# Designing a minibinder for the repressor LexA

The target is the repressor LexA from the Bacteroidota/Chlorobiota group.

Target sequence: MKRIEIHKIDVSSSLPIPYADEGIRAGFPSPAQDYMEQAIDLNKELIKHPASTFFGRVVGDSMRDEGIEEGDILVIDKSLELQDDDLAVCFIDGDFTVKRVRIEPNAVWLIPANPKYSLIKVTKENEFIVWGIVTYTIKKNRRKR

Starting binder: MNIKELSKAIREMPTEEFLKLFKEMFGEEVEDFFERYYKGELSQKELIKIMKKSPAFKKLAPGLKSSLEKAFFNLVVNRGNSIYYKLLEKEEKQ

None of these binders has been made or assayed, so every structure and binding effect is a prediction.

## Step 1

Q: Binder Y37, in helix 3, only grazes target strand residue I129. What does Y to W at position 37 do?

A: It is predicted to improve binding, and the variant becomes the parent sequence. W37 rests against I129, probably because its larger ring reaches further over this hydrophobic side chain. Binder N74 and N78 gain contact with target V130, while a few contacts elsewhere lapse.

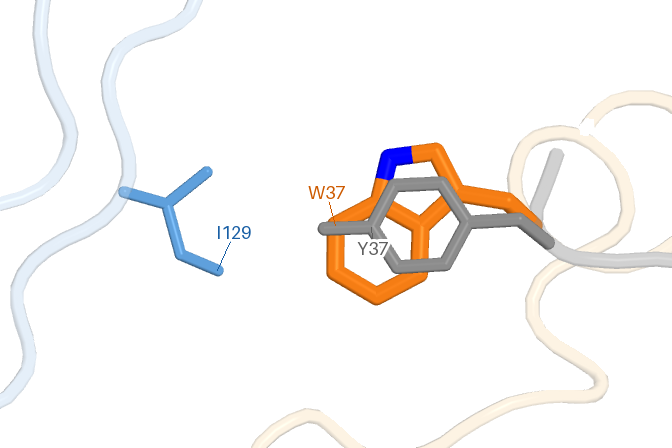
Y (gray) to W (orange) at position 37, with target I129 in blue. In every panel, a dashed line is a polar contact in that particular model; the description keeps to bonds found in a majority of the models.

## Step 2

Q: Binder K4, in helix 1, lies against target P105, and binder L75, in helix 6, against target L82. What follows from K to A at position 4 plus L to F at position 75?

A: The pair is predicted to impair binding severely and is dropped. No reliable bound structure emerges, and this step cannot separate the two effects.

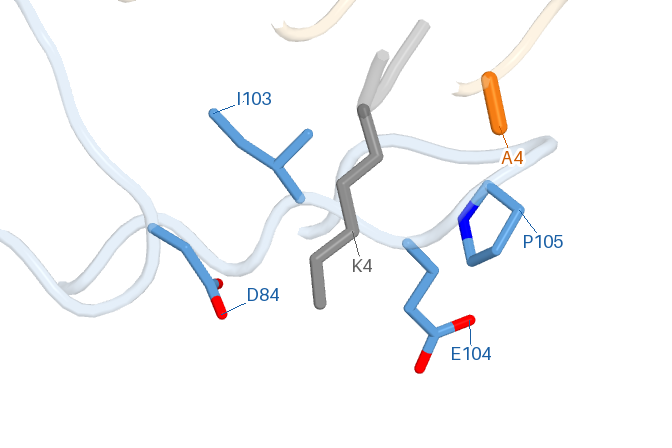
K to A at position 4, overlaid on the parent's pose, with target I103, E104 and P105.

## Step 3

Q: Binder K70, in helix 6, hydrogen-bonds to the backbone of target loop residues K124 and N126. How does K to T at position 70 fare?

A: It is predicted to impair binding greatly, so K70 stays. The binder's placement becomes uncertain; threonine is probably too short to reach the loop.

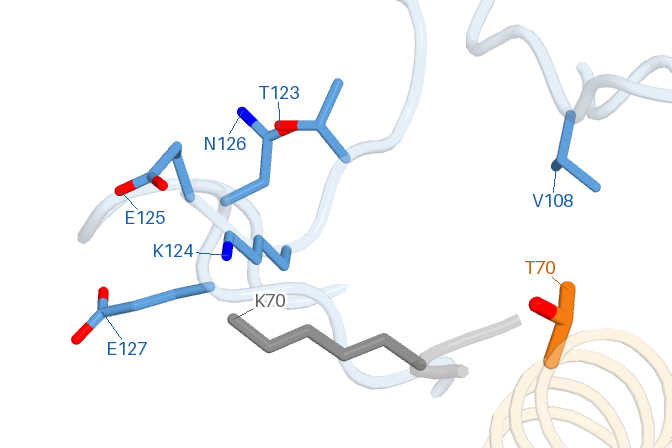
K to T at position 70, overlaid on the parent's pose, with target K124 and N126.

## Step 4

Q: Binder W37 and Q44 both touch target I129, and Q44, in helix 4, hydrogen-bonds to the backbone of target F128. What about W to Y at position 37 with Q to P at position 44?

A: Together they are predicted to impair binding sharply, and neither is kept. The complex cannot be modelled reliably. Since the starting binder docks with Y37, suspicion falls on proline, which lacks glutamine's side-chain amide and can distort a helix.

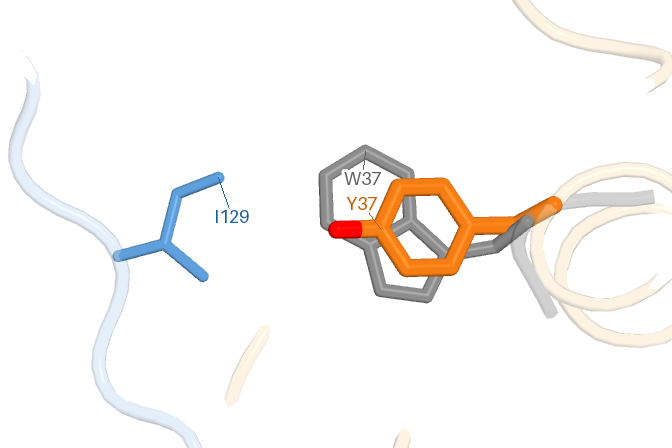
W to Y at position 37, overlaid on the parent's pose, with target I129.

## Step 5

Q: Binder R79, in helix 6, forms a salt bridge with target loop residue E81. What is the effect of R to N at position 79?

A: The replacement is predicted to impair binding strongly, and the parent sequence stands. No dependable pose results. Short, neutral asparagine cannot form the salt bridge, a likely cause.

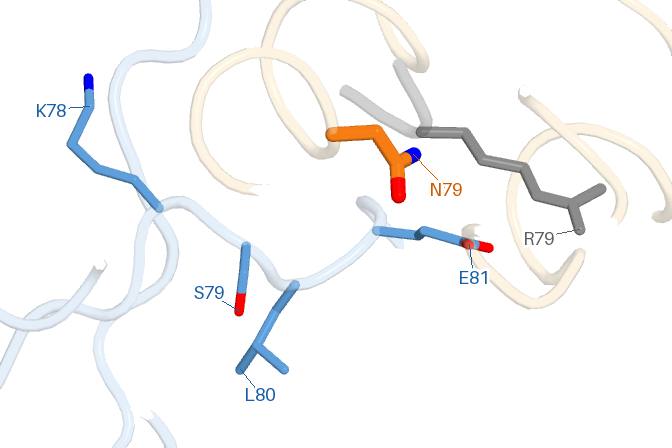
R to N at position 79, overlaid on the parent's pose, with target S79, L80 and E81.

## Step 6

Q: Binder R11, in helix 1, touches target Q83, while binder S67, in helix 6, skims target V122, T123 and K124. What comes of R to F at position 11 with S to D at position 67?

A: This pair is predicted to improve binding and enters the parent sequence. F11 lies against target E81 and Q83. D67 meets target T123 and hydrogen-bonds to the K124 backbone, and helix 1 gains contacts with target I103 and E104. Either replacement could be responsible.

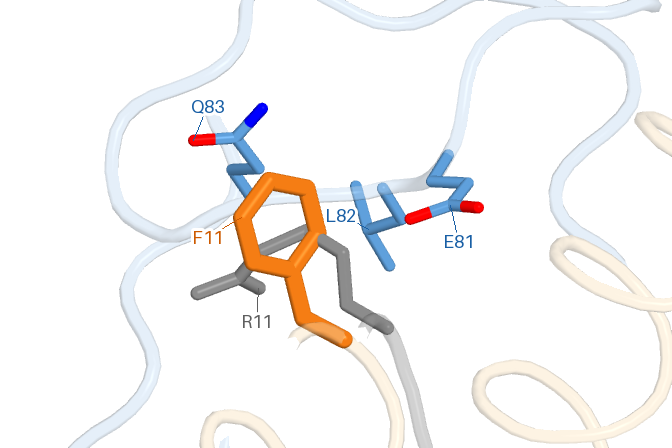
R to F at position 11, with target E81, L82 and Q83.

## Step 7

Q: In this parent sequence, binder K70 still bonds to the backbone of target K124 and N126. What does K to T at position 70 do here?

A: Again it is predicted to impair binding greatly and is discarded. No trustworthy complex forms in the model, suggesting that binder D67 cannot stand in for lysine on this loop.

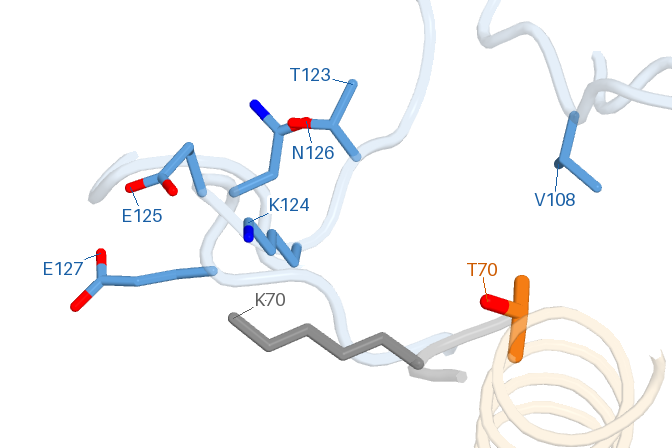
K to T at position 70, overlaid on the parent's pose, with target T123 through E127.

## Step 8

Q: Binder L75 now only brushes target L82 and I103. What happens with L to F at position 75 alone?

A: It is predicted to impair binding severely, so L75 remains. F75 finds no stable contact and the binder shifts: its N2 and I3 lose their hold on target P105 and V108, while its K8 and F11 meet target residues 103 to 105. The ring may be too bulky for the original fit.

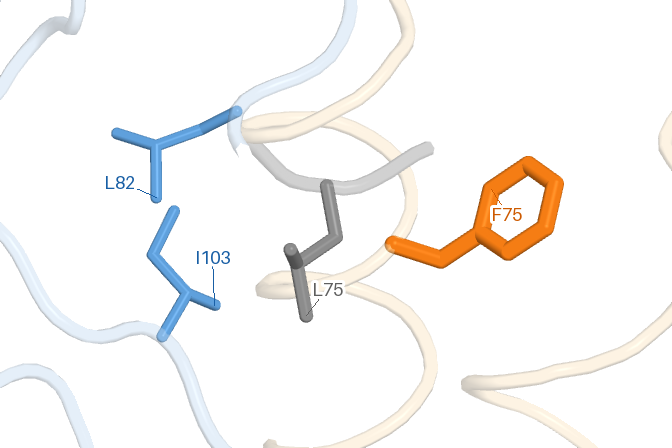
L to F at position 75, with target L82 and I103.

## Step 9

Q: Binder E31, in helix 3, has no lasting target contact, while binder K70 holds the backbone of target K124 and N126. What about E to K at position 31 with K to T at position 70?

A: The combination is predicted to impair binding sharply and is set aside. Its pose is unresolved. Losing K70 could explain this alone, so the effect of K31 is unknown.

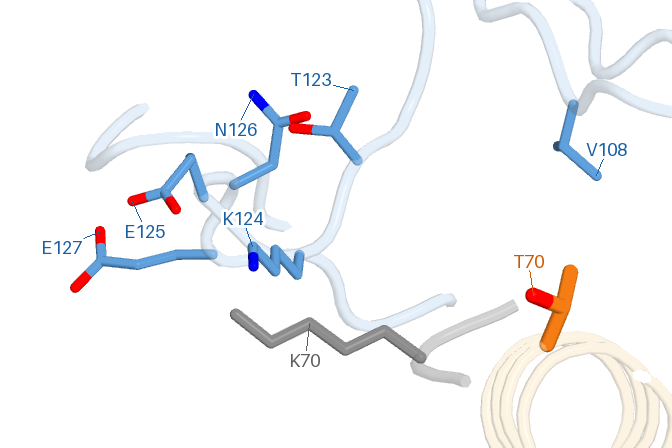
K to T at position 70, overlaid on the parent's pose, with target V108, K124 and N126.

## Step 10

Q: Binder D67 touches target T123 and bonds to the K124 backbone. What does D to S at position 67 do?

A: This reversal is predicted to impair binding strongly, so D67 stays. Serine only skims the loop, and the helix 1 contacts gained in step 6 disappear. Aspartate probably matters because it reaches far enough to accept a backbone hydrogen bond.

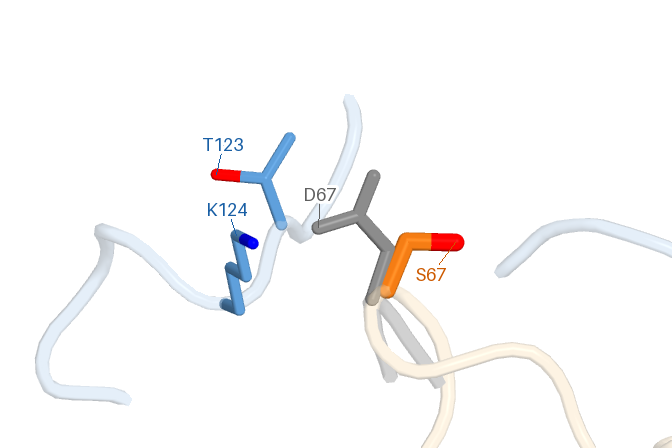
D to S at position 67, with target T123 and K124.

## Step 11

Q: Binder R79 pairs with target E81. How does R to K at position 79 fare?

A: Although the charge is preserved, lysine is predicted to impair binding greatly and is not adopted. The binder cannot be placed reliably. Taken with step 5, this suggests that arginine's reach and forked hydrogen-bonding group matter beyond charge.

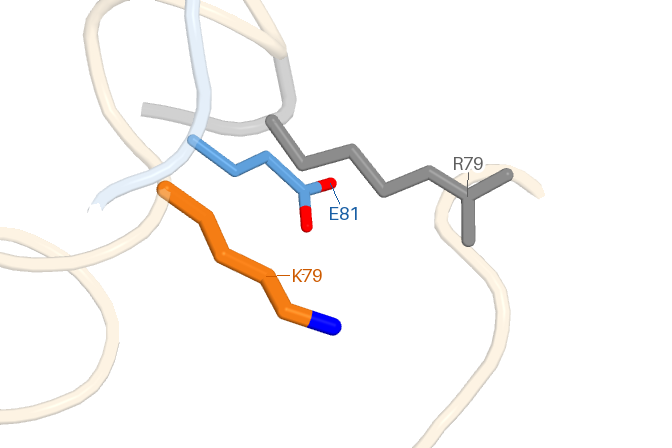
R to K at position 79, overlaid on the parent's pose, with target E81.

## Step 12

Q: Binder F11 lies against target E81 and Q83. What follows from F to R at position 11?

A: It is predicted to improve binding, giving a new parent sequence. R11 touches Q83, binder N78 gains a hydrogen bond to the target V130 backbone, and binder S7 leaves target I103. Arginine may suit this polar patch better. The gain in step 6 therefore traces to D67.

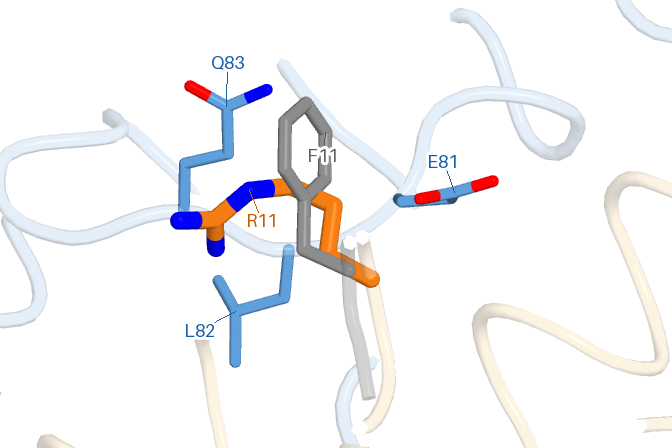
F to R at position 11, with target E81, L82 and Q83.

## Step 13

Q: With R11 restored, binder K70 rests on target N126 and keeps its backbone bonds. What does K to T at position 70 do now?

A: Once more it is predicted to impair binding severely, and K70 is retained. The pose is again uncertain, consistent with a need for lysine's long, charged side chain.

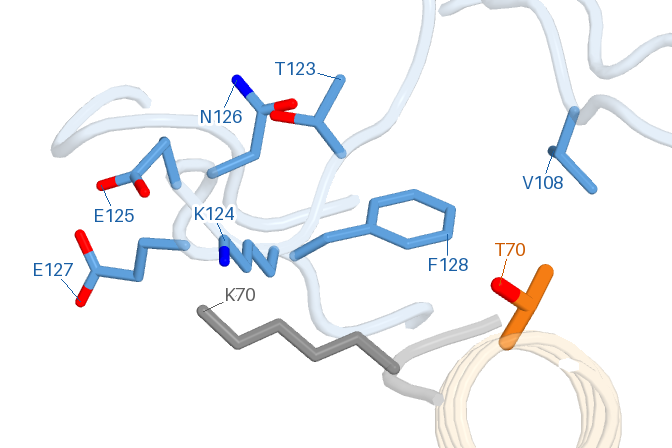
K to T at position 70, overlaid on the parent's pose, with target K124, N126 and F128.

## Step 14

Q: Binder Y85, in helix 6, sits against target A51, S52 and K78. What comes of Y to L at position 85?

A: Leucine is predicted to impair binding strongly and is dropped. It touches target S52, K78 and S79 but loses A51, and binder N78 loses its bond to target V130. The longer, flat tyrosine probably spans these loops better.

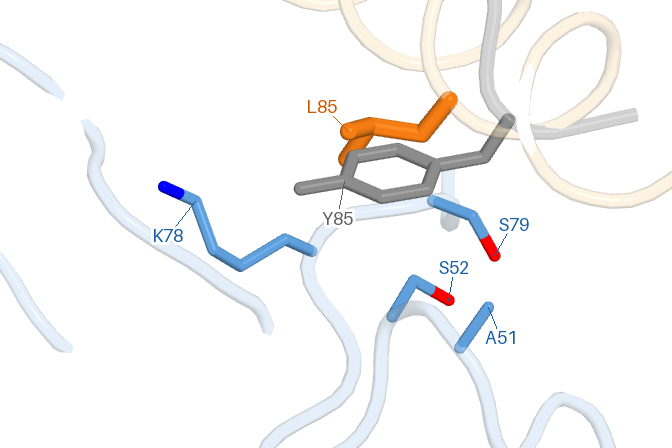
Y to L at position 85, with target A51, S52, K78 and S79.

## Step 15

Q: Binder S82, in helix 6, touches target S79 and hydrogen-bonds to its backbone. What about S to K at position 82?

A: It is predicted to impair binding, so the parent sequence stands. K82 still touches S79 but trades the hydrogen bond for a salt bridge with target E81. That may add little, since binder R79 already pairs with E81.

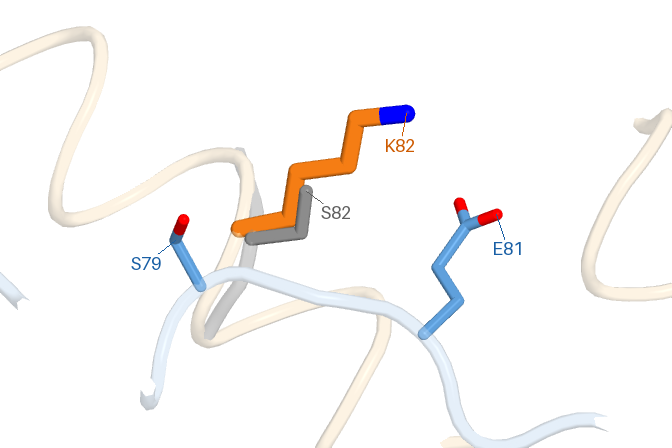
S to K at position 82, with target S79 and E81.

## Step 16

Q: Binder E89, in helix 6, contacts target loop residue A51. What is the effect of E to F at position 89?

A: The replacement is predicted to impair binding and is not kept. F89 merely grazes target P50, and binder N78 moves from target V130 toward E81 and L82. The ring seems to find little to rest on, though the contacts do not explain the distant change.

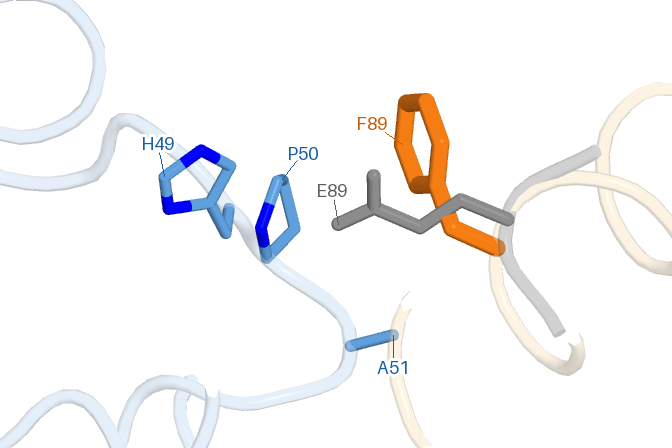
E to F at position 89, with target H49, P50 and A51.

## What the predictions favor

The best design, from step 12, carries Y to W at position 37 and S to D at position 67. Together they are predicted to improve binding greatly over the start.

Final binder: MNIKELSKAIREMPTEEFLKLFKEMFGEEVEDFFERWYKGELSQKELIKIMKKSPAFKKLAPGLKSDLEKAFFNLVVNRGNSIYYKLLEKEEKQ

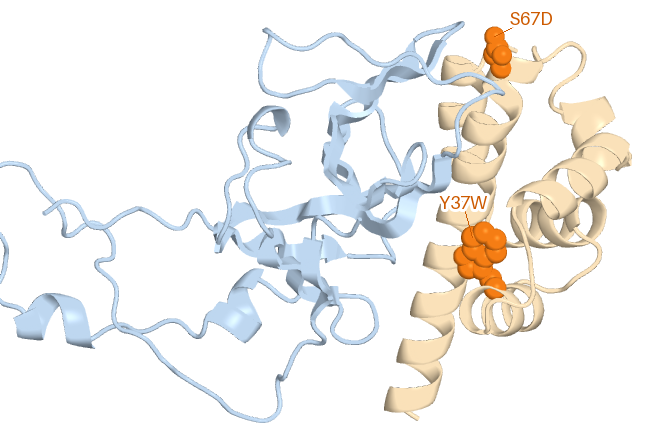
The final complex, with the target pale blue, the binder pale orange, and binder W37 and D67 as orange spheres.

The predictions favor a binder whose helix 6 side chains hydrogen-bond to the target's backbone: aspartate at 67 and lysine at 70 for the loop around K124, and a small serine at 82 for S79. Binder Q44, N74, N78 and N81 make similar modelled bonds, though the asparagines are never varied.

They also favor arginine at 79 opposite target E81, tryptophan at 37 on target I129, tyrosine at 85 across target A51, S52 and K78, and arginine at 11 beside target Q83. They disfavor phenylalanine at binder positions 11, 75 and 89, shorter side chains at 67 and 70, lysine at 79 or 82, and probably proline at 44.